User: The target is a DNA-binding transcriptional ArsR family regulator from Actinomycetes.

Target sequence: MTLVATPQQQRTAPPDADLDHAVEVLRLLADRTRLAILAMLDGTEMSVTAIAAALDRPGPAVSQHLAKLRAGRLVTARRDGTTMYYGQPDEHVAALVTNVLHHTEHVLYATPPHHR

Starting binder sequence: GRERRREKLVRLARRFQEAIARDDDEAMERYAALLQAELLAQGFDFAEYNAEEEIYLQLPDDATVDEIIEMFRRFLDER

A model of the two together, with the target as the first chain:
Amino acid sequence: MTLVATPQQQRTAPPDADLDHAVEVLRLLADRTRLAILAMLDGTEMSVTAIAAALDRPGPAVSQHLAKLRAGRLVTARRDGTTMYYGQPDEHVAALVTNVLHHTEHVLYATPPHHR
Amino acid sequence: GRERRREKLVRLARRFQEAIARDDDEAMERYAALLQAELLAQGFDFAEYNAEEEIYLQLPDDATVDEIIEMFRRFLDER
Repeated sequence: MTLVATPQQQRTAPPDADLDHAVEVLRLLADRTRLAILAMLDGTEMSVTAIAAALDRPGPAVSQHLAKLRAGRLVTARRDGTTMYYGQPDEHVAALVTNVLHHTEHVLYATPPHHR
Repeated sequence: GRERRREKLVRLARRFQEAIARDDDEAMERYAALLQAELLAQGFDFAEYNAEEEIYLQLPDDATVDEIIEMFRRFLDER
């Protein structure tokens, strides 16, 4: 007789490779500037110059943060002439950033500002 | 003069690149700020030049010293 168990009845840890990759993603997100960059890119594309101006941060620093995010596949880049435009790669990255920020709102506020 | 100003920019770019190579975000941010301040002090609007040379500011981690020096030589020569 072959025993078949559903995923909810048998719990195992994710594979080591999946956990290693997830930790790398979390390490990339554990920076105030990179988190702010990702939040600003939700639903839009921005150049290094626009991001640096919005955050009041040095252009070379923003460029390096974007290079790290791109290497981790947390942003995409599109060239238009001499300018690179950065955006989020998919809805999973957007949801991840949104969920972190909504969680911190519940910690910081009794009635979160976005609940209307 | 011009040669001394170039030497200072090269030193700051080197320190910036060294911080990137060792994955030190605090040092990277510090030298990025110093580099931007020095460009402004030498009469460059960094935001204006960044718009035209944005690709250059996205140097890969393995950029060579010669590539960094050439970047700033071109930057100074256009001033």

Advisor: Every structure and outcome here is a computational prediction, unconfirmed by experiment.

User: What does phenylalanine in place of the binder's Glu53 do?

Advisor: It is predicted to strengthen binding, and this mutant becomes the running best. Neither side chain at this position in helix 3 touches the target steadily. The binder shifts its pose, but no direct contact explains the gain.

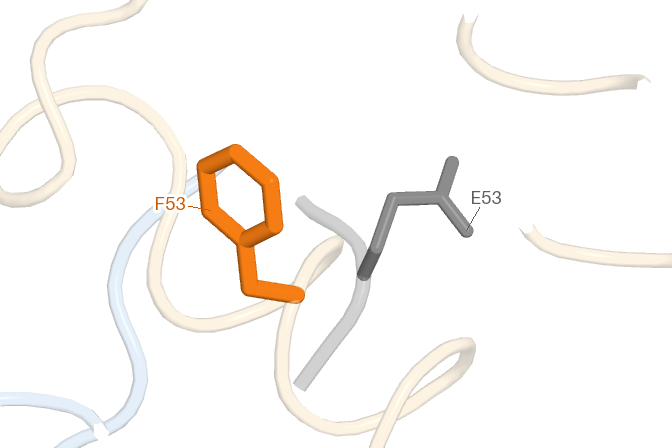
Phenylalanine (orange) in place of Glu53 (gray), with the old binder overlaid on the new pose and no target residue (blue in close-ups) near enough to draw. Only one of the repeated predictions is pictured each time, with dashes for its possible hydrogen bonds; some don't hold up in repeat predictions, and the text doesn't count them.

User: And arginine in place of Gln58?

Advisor: Predicted binding is about the same, so Gln58 stays. From helix 3, the glutamine hydrogen-bonds to target Ser63 and rests against Ala67, whereas arginine only grazes target Arg70. The glutamine's contacts therefore seem dispensable.

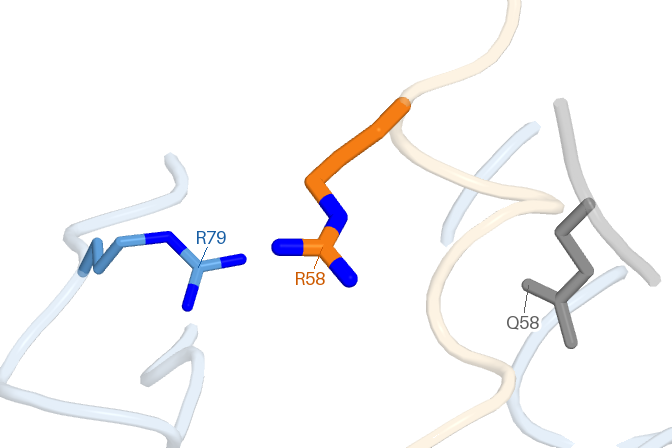
Arginine in place of Gln58, with target Arg79 and the old binder overlaid on the new pose.

User: What about valine in place of Ile20?

Advisor: The mutation leaves predicted binding essentially unchanged and is not kept. Both branched, nonpolar side chains reach from helix 1 to target Gln64, so the shorter one appears sufficient.

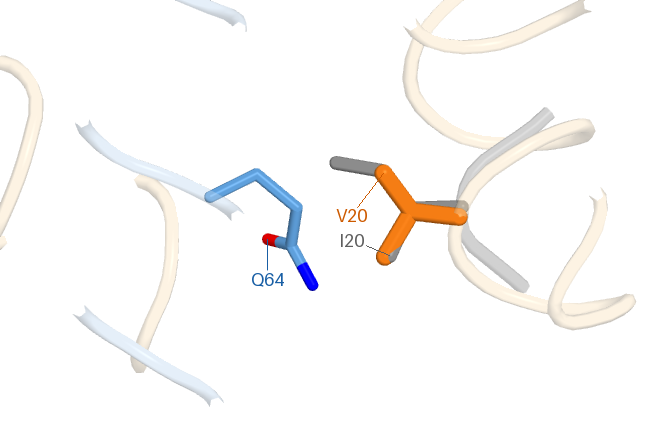
Valine in place of Ile20, beside target Gln64.

User: How does glutamine in place of Glu48 fare?

Advisor: It is predicted to weaken binding, so Glu48 remains. Neither residue makes a lasting target contact from this spot in helix 3. The pose moves and binder Glu54 gains a hydrogen bond to the backbone of target Val48, which leaves the loss unexplained.

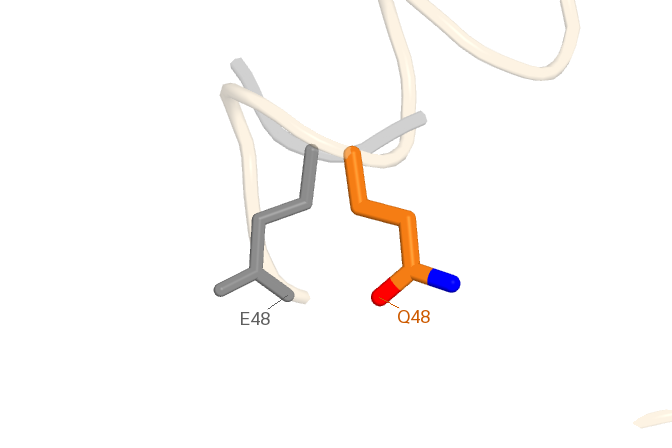
Glutamine in place of Glu48, with the old binder overlaid on the new pose and no target residue close enough to show.

User: What happens with tryptophan in place of Ala33 and isoleucine in place of Tyr49?

Advisor: Together they are predicted to strengthen binding greatly, and both enter the running best. In helix 2, alanine merely brushes target Pro58, while tryptophan spreads across the loop residues Asp56, Arg57 and Pro58. In helix 3, isoleucine meets target Pro60, where tyrosine has no steady contact. Binder Ala32 also trades target Pro60 for Pro58, and binder Leu57 settles against target Ser63 and Ala67. Better nonpolar coverage of the prolines may explain the gain, but neither mutation can be credited alone.

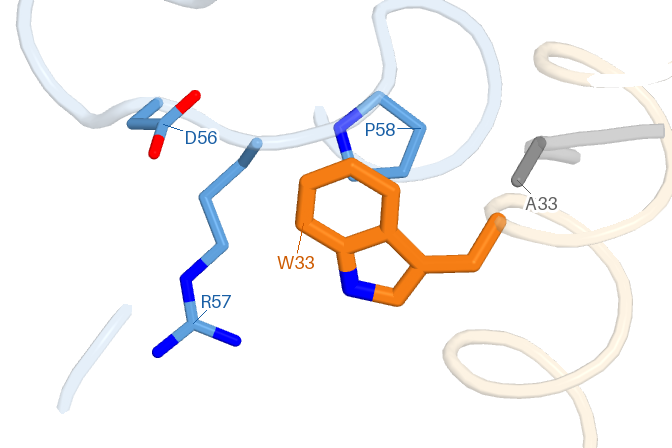
Tryptophan in place of Ala33, with target Asp56, Arg57 and Pro58.

User: And glutamine in place of Glu29?

Advisor: This is predicted to weaken binding sharply, so Glu29 stays. The glutamate in helix 2 forms a salt bridge with target Arg57 and a hydrogen bond to His65. Glutamine loses both, and binder Met28 slips off target Ala61. Since the two side chains are similar in size, the negative charge is probably what matters.

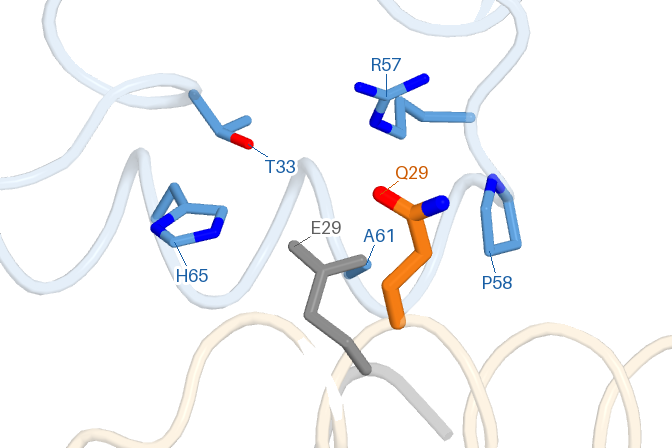
Glutamine in place of Glu29, with target Arg57, Pro58, Ala61 and His65.

User: What does tyrosine in place of Asp25 do?

Advisor: Binding is predicted to weaken, and the mutant is set aside. Aspartate, in helix 2, forms salt bridges with target Arg34 and Lys68 despite lying near the target's negative Asp31. Tyrosine instead leans on target His65 and Lys68, and binder Glu29 loses its hydrogen bond to that histidine. Ring packing seems a poor substitute for charge pairing here.

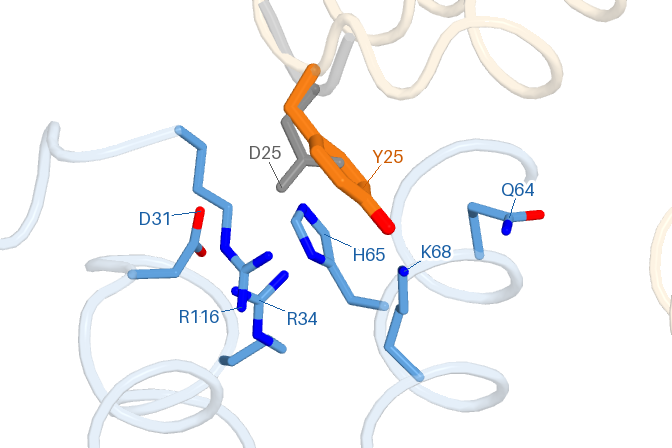
Tyrosine in place of Asp25, with target Asp31, Arg34, His65 and Lys68.

User: How about alanine in place of Leu57?

Advisor: The mutation is predicted to strengthen binding and joins the running best. Alanine keeps this helix 3 position against target Ser63 and Gln64 but gives up Ala67, while binder Glu54 moves from target Met84 to Tyr86. A smaller side chain may let the helix seat more comfortably.

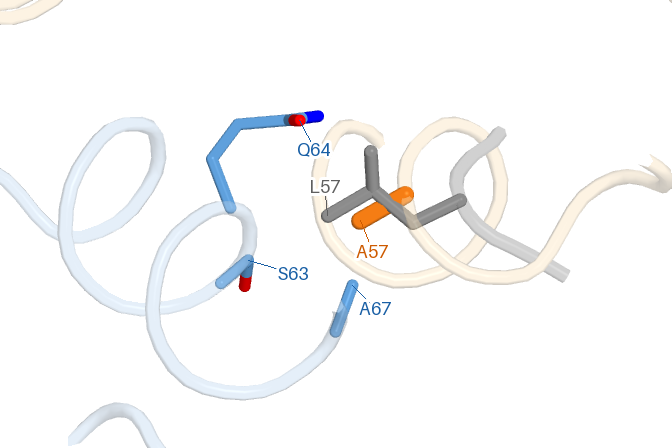
Alanine in place of Leu57, with target Ser63, Gln64 and Ala67.

User: What about arginine in place of Trp33 with leucine in place of Gln36?

Advisor: This pair in helix 2 is predicted to weaken binding and is dropped. Arginine touches target Pro58 and hydrogen-bonds to the Asp56 backbone, but lacks tryptophan's contact with Arg57. Leucine stays on target Pro58 without glutamine's hydrogen bond to the Gly59 backbone. Binder Asp25 also loses its salt bridges, although binder Asp23 picks up one with target Arg34.

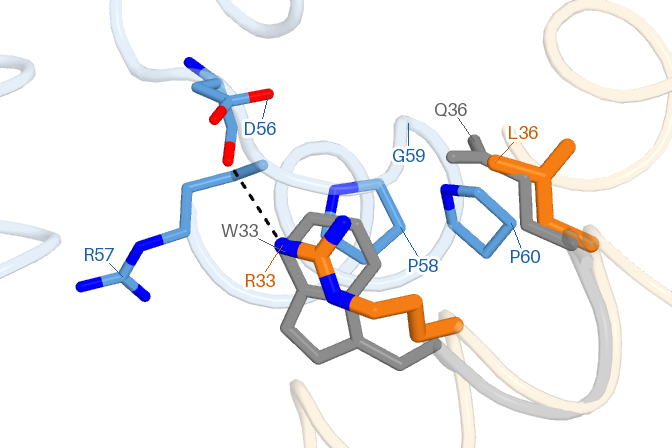
Arginine in place of Trp33 and leucine in place of Gln36, with target Asp56 through Pro60.

User: And threonine in place of Trp33, again with leucine in place of Gln36?

Advisor: Predicted binding hardly changes, so the running best stands. Threonine only skims target Pro58, and leucine again lacks the bond to Gly59. In this combination, neither tryptophan's broad packing nor that bond is essential. This mutant differs from the previous one only at position 33, which points to arginine as the liability there, perhaps because its charge sits near target Arg57.

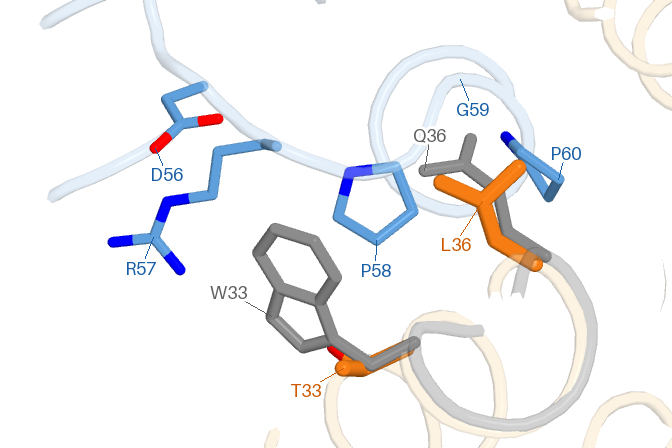
Threonine in place of Trp33 and leucine in place of Gln36, with target Asp56 through Pro60.

User: What does leucine in place of Ala32 do?

Advisor: It is predicted to weaken binding severely, so Ala32 stays. Alanine's methyl group in helix 2 nestles against target Pro58 and Ala61. Leucine probably needs more room than that, though the mutant cannot be placed reliably enough to read its contacts.

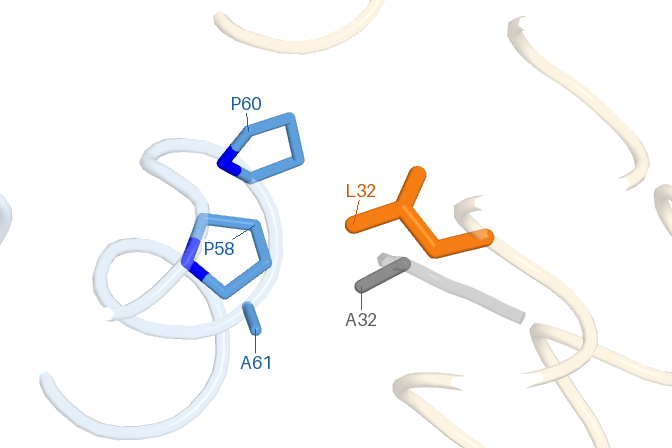
Leucine in place of Ala32, with target Pro58, Pro60 and Ala61.

User: How do threonine in place of Asp25 and glutamine in place of Asn50 fare?

Advisor: They are predicted to weaken binding, and neither is kept. Threonine leaves only glancing contacts where aspartate has salt bridges. In helix 3, glutamine keeps asparagine's contact with target Val48, reaches Gly59 and hydrogen-bonds to Ser63 instead of Thr49. Binder Glu54 and Ala57 lose their packing against target Tyr86 and Gln64, respectively. The missing charge is a plausible cause, but the two effects cannot be separated.

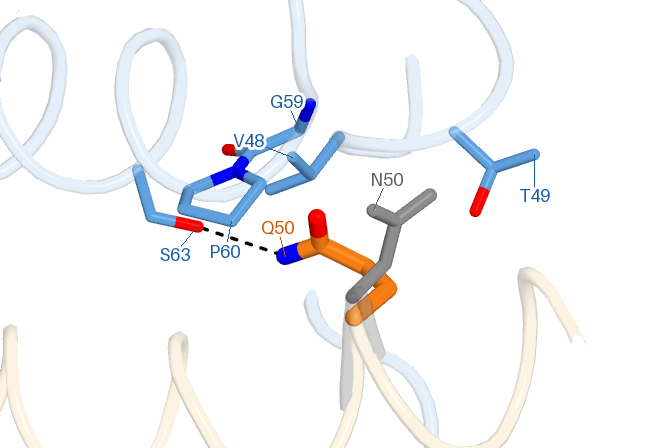
Glutamine in place of Asn50, with target Val48, Thr49, Gly59 and Ser63.

User: And methionine in place of Ala32?

Advisor: Binding is predicted to weaken greatly, and alanine is retained. Its fit against target Pro58 and Ala61 again gives way to an uncertain pose. With flexible methionine faring poorly like branched leucine, size is the likely problem.

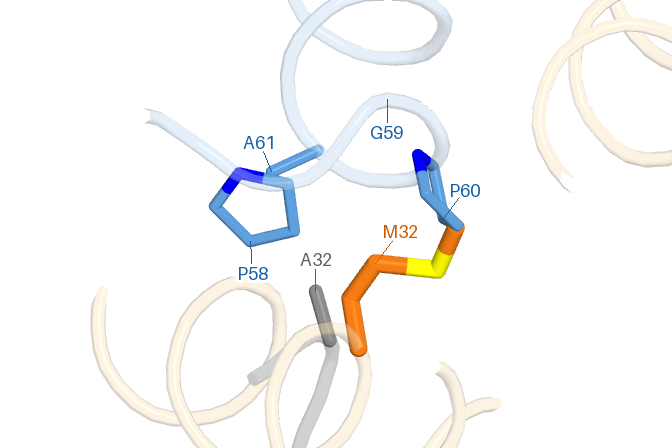
Methionine in place of Ala32, overlaid on the earlier design's pose, with target Pro58 through Ala61.

User: What about phenylalanine in place of Glu54 and glutamine in place of Ala57?

Advisor: This helix 3 mutant is predicted to weaken binding sharply and is discarded. Glutamate lies against target Val48 and Tyr86 and hydrogen-bonds to the latter, whereas phenylalanine touches only Met84. Glutamine swaps alanine's packing for contact with target Ala67 and hydrogen bonds to Tyr86 and the Ser63 backbone. Losing the glutamate, adding bulk at position 57, or both could be responsible.

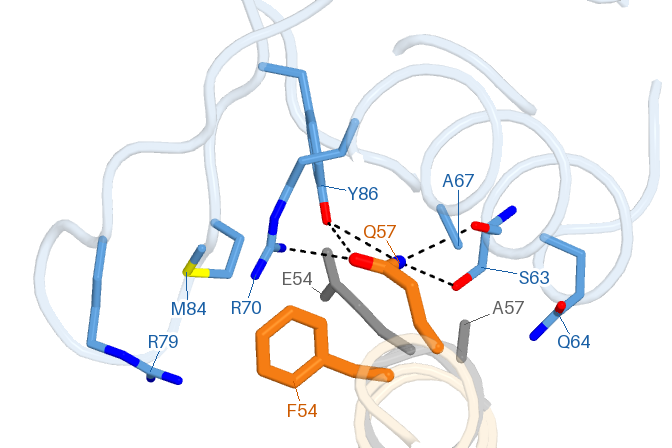
Phenylalanine in place of Glu54 and glutamine in place of Ala57, with target Ser63, Ala67, Met84 and Tyr86.

User: What happens with alanine in place of Glu29 and glutamine in place of Glu54?

Advisor: A large weakening of binding is predicted, so both glutamates stay. Alanine touches target Pro58 but cannot pair with Arg57 or His65. Glutamine leaves target Val48 and Tyr86 and scarcely reaches Ser63. Binder Asp25 loses its salt bridges too. This fits a need for negative charge at position 29, without isolating the role of position 54.

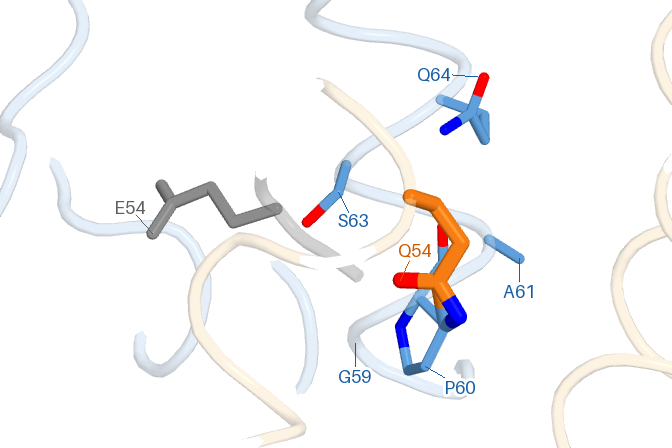
Glutamine in place of Glu54, with target Pro60, Ser63 and Gln64 and the old binder overlaid on the new pose.

User: And tyrosine in place of Asp25 with tryptophan in place of Gln36?

Advisor: The pair is predicted to weaken binding greatly and is not carried forward. Tyrosine exchanges aspartate's salt bridges for contact with target His65. Tryptophan covers target Pro58 through Pro60 but lacks glutamine's hydrogen bond to the Gly59 backbone. Tyrosine alone costs less in an earlier design, so the bulky tryptophan may add to the loss.

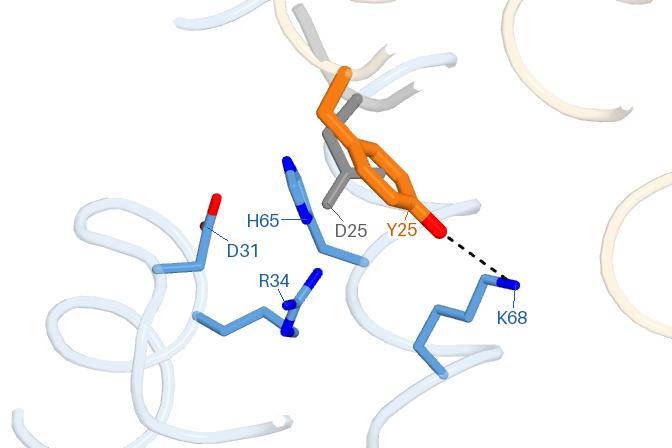
Tyrosine in place of Asp25, with target Asp31, Arg34, His65 and Lys68.

User: How about isoleucine in place of Met28 and glutamate in place of Asn50?

Advisor: These mutations are predicted to weaken binding, so the running best holds. Methionine in helix 2 spans target Ala61, Gln64 and His65, and isoleucine misses the histidine. Glutamate preserves asparagine's contacts with target Val48 and Thr49 but adds a charge, while binder Ala57 loses target Gln64. Isoleucine's shorter reach may matter, though either mutation could contribute.

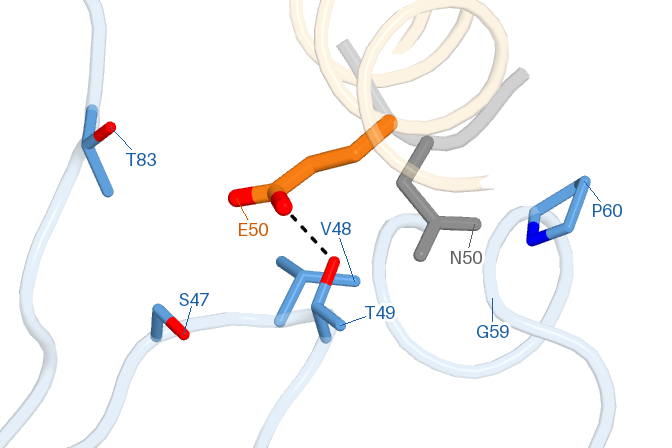
Glutamate in place of Asn50, with target Val48, Thr49, Gly59 and Pro60.

User: What does lysine in place of Gln58 do?

Advisor: No appreciable change in binding is predicted, and Gln58 remains. In this design, glutamine only brushes target Ala67, Arg70 and Tyr86. Lysine sits near the like-charged target Arg79 at no evident cost, suggesting a tolerant position at the edge of the interface.

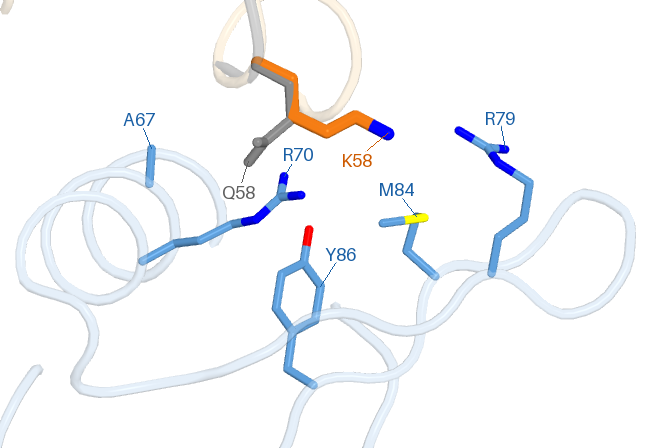
Lysine in place of Gln58, with target Ala67, Arg70, Arg79 and Tyr86.

User: Which design is best overall?

Advisor: It carries tryptophan in place of Ala33, isoleucine in place of Tyr49, phenylalanine in place of Glu53 and alanine in place of Leu57. It is predicted to bind far more strongly than the start, with a confidently modelled interface.

Its sequence: GRERRREKLVRLARRFQEAIARDDDEAMERYAWLLQAELLAQGFDFAEINAEFEIYAQLPDDATVDEIIEMFRRFLDER

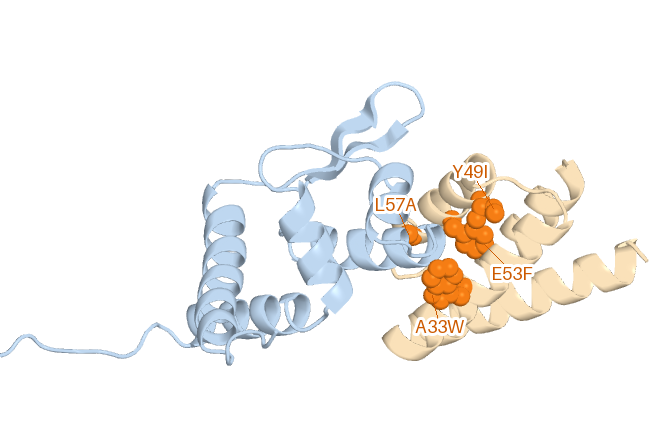
The whole final complex, with the target pale blue, the binder pale orange and side chains that differ from the start as orange spheres.

User: What does this target want from a binder?

Advisor: The predictions favor acidic side chains facing the target's basic residues: binder Glu29 at target Arg57 and His65, and binder Asp25 at target Arg34 and Lys68. They also favor nonpolar cover for the target's prolines, with binder Phe16, Ile49 and Phe53 around Pro60 and binder Trp33 over Pro58, although threonine at 33 with leucine at 36 does about as well.

Small side chains are preferred at binder positions 32 and 57, where alanine fares best of those tried. Binder Met28 along the target helix, Asn50 at target Thr49 and Glu54 at target Tyr86 look worth keeping, though that evidence comes from paired mutations. Binder positions 20 and 58 tolerate the changes tried.

The predictions argue against bulk at binder position 32, arginine at 33, and removing the negative charge at 25 or 29. They also favor glutamate over glutamine at 48, for reasons the contacts do not reveal.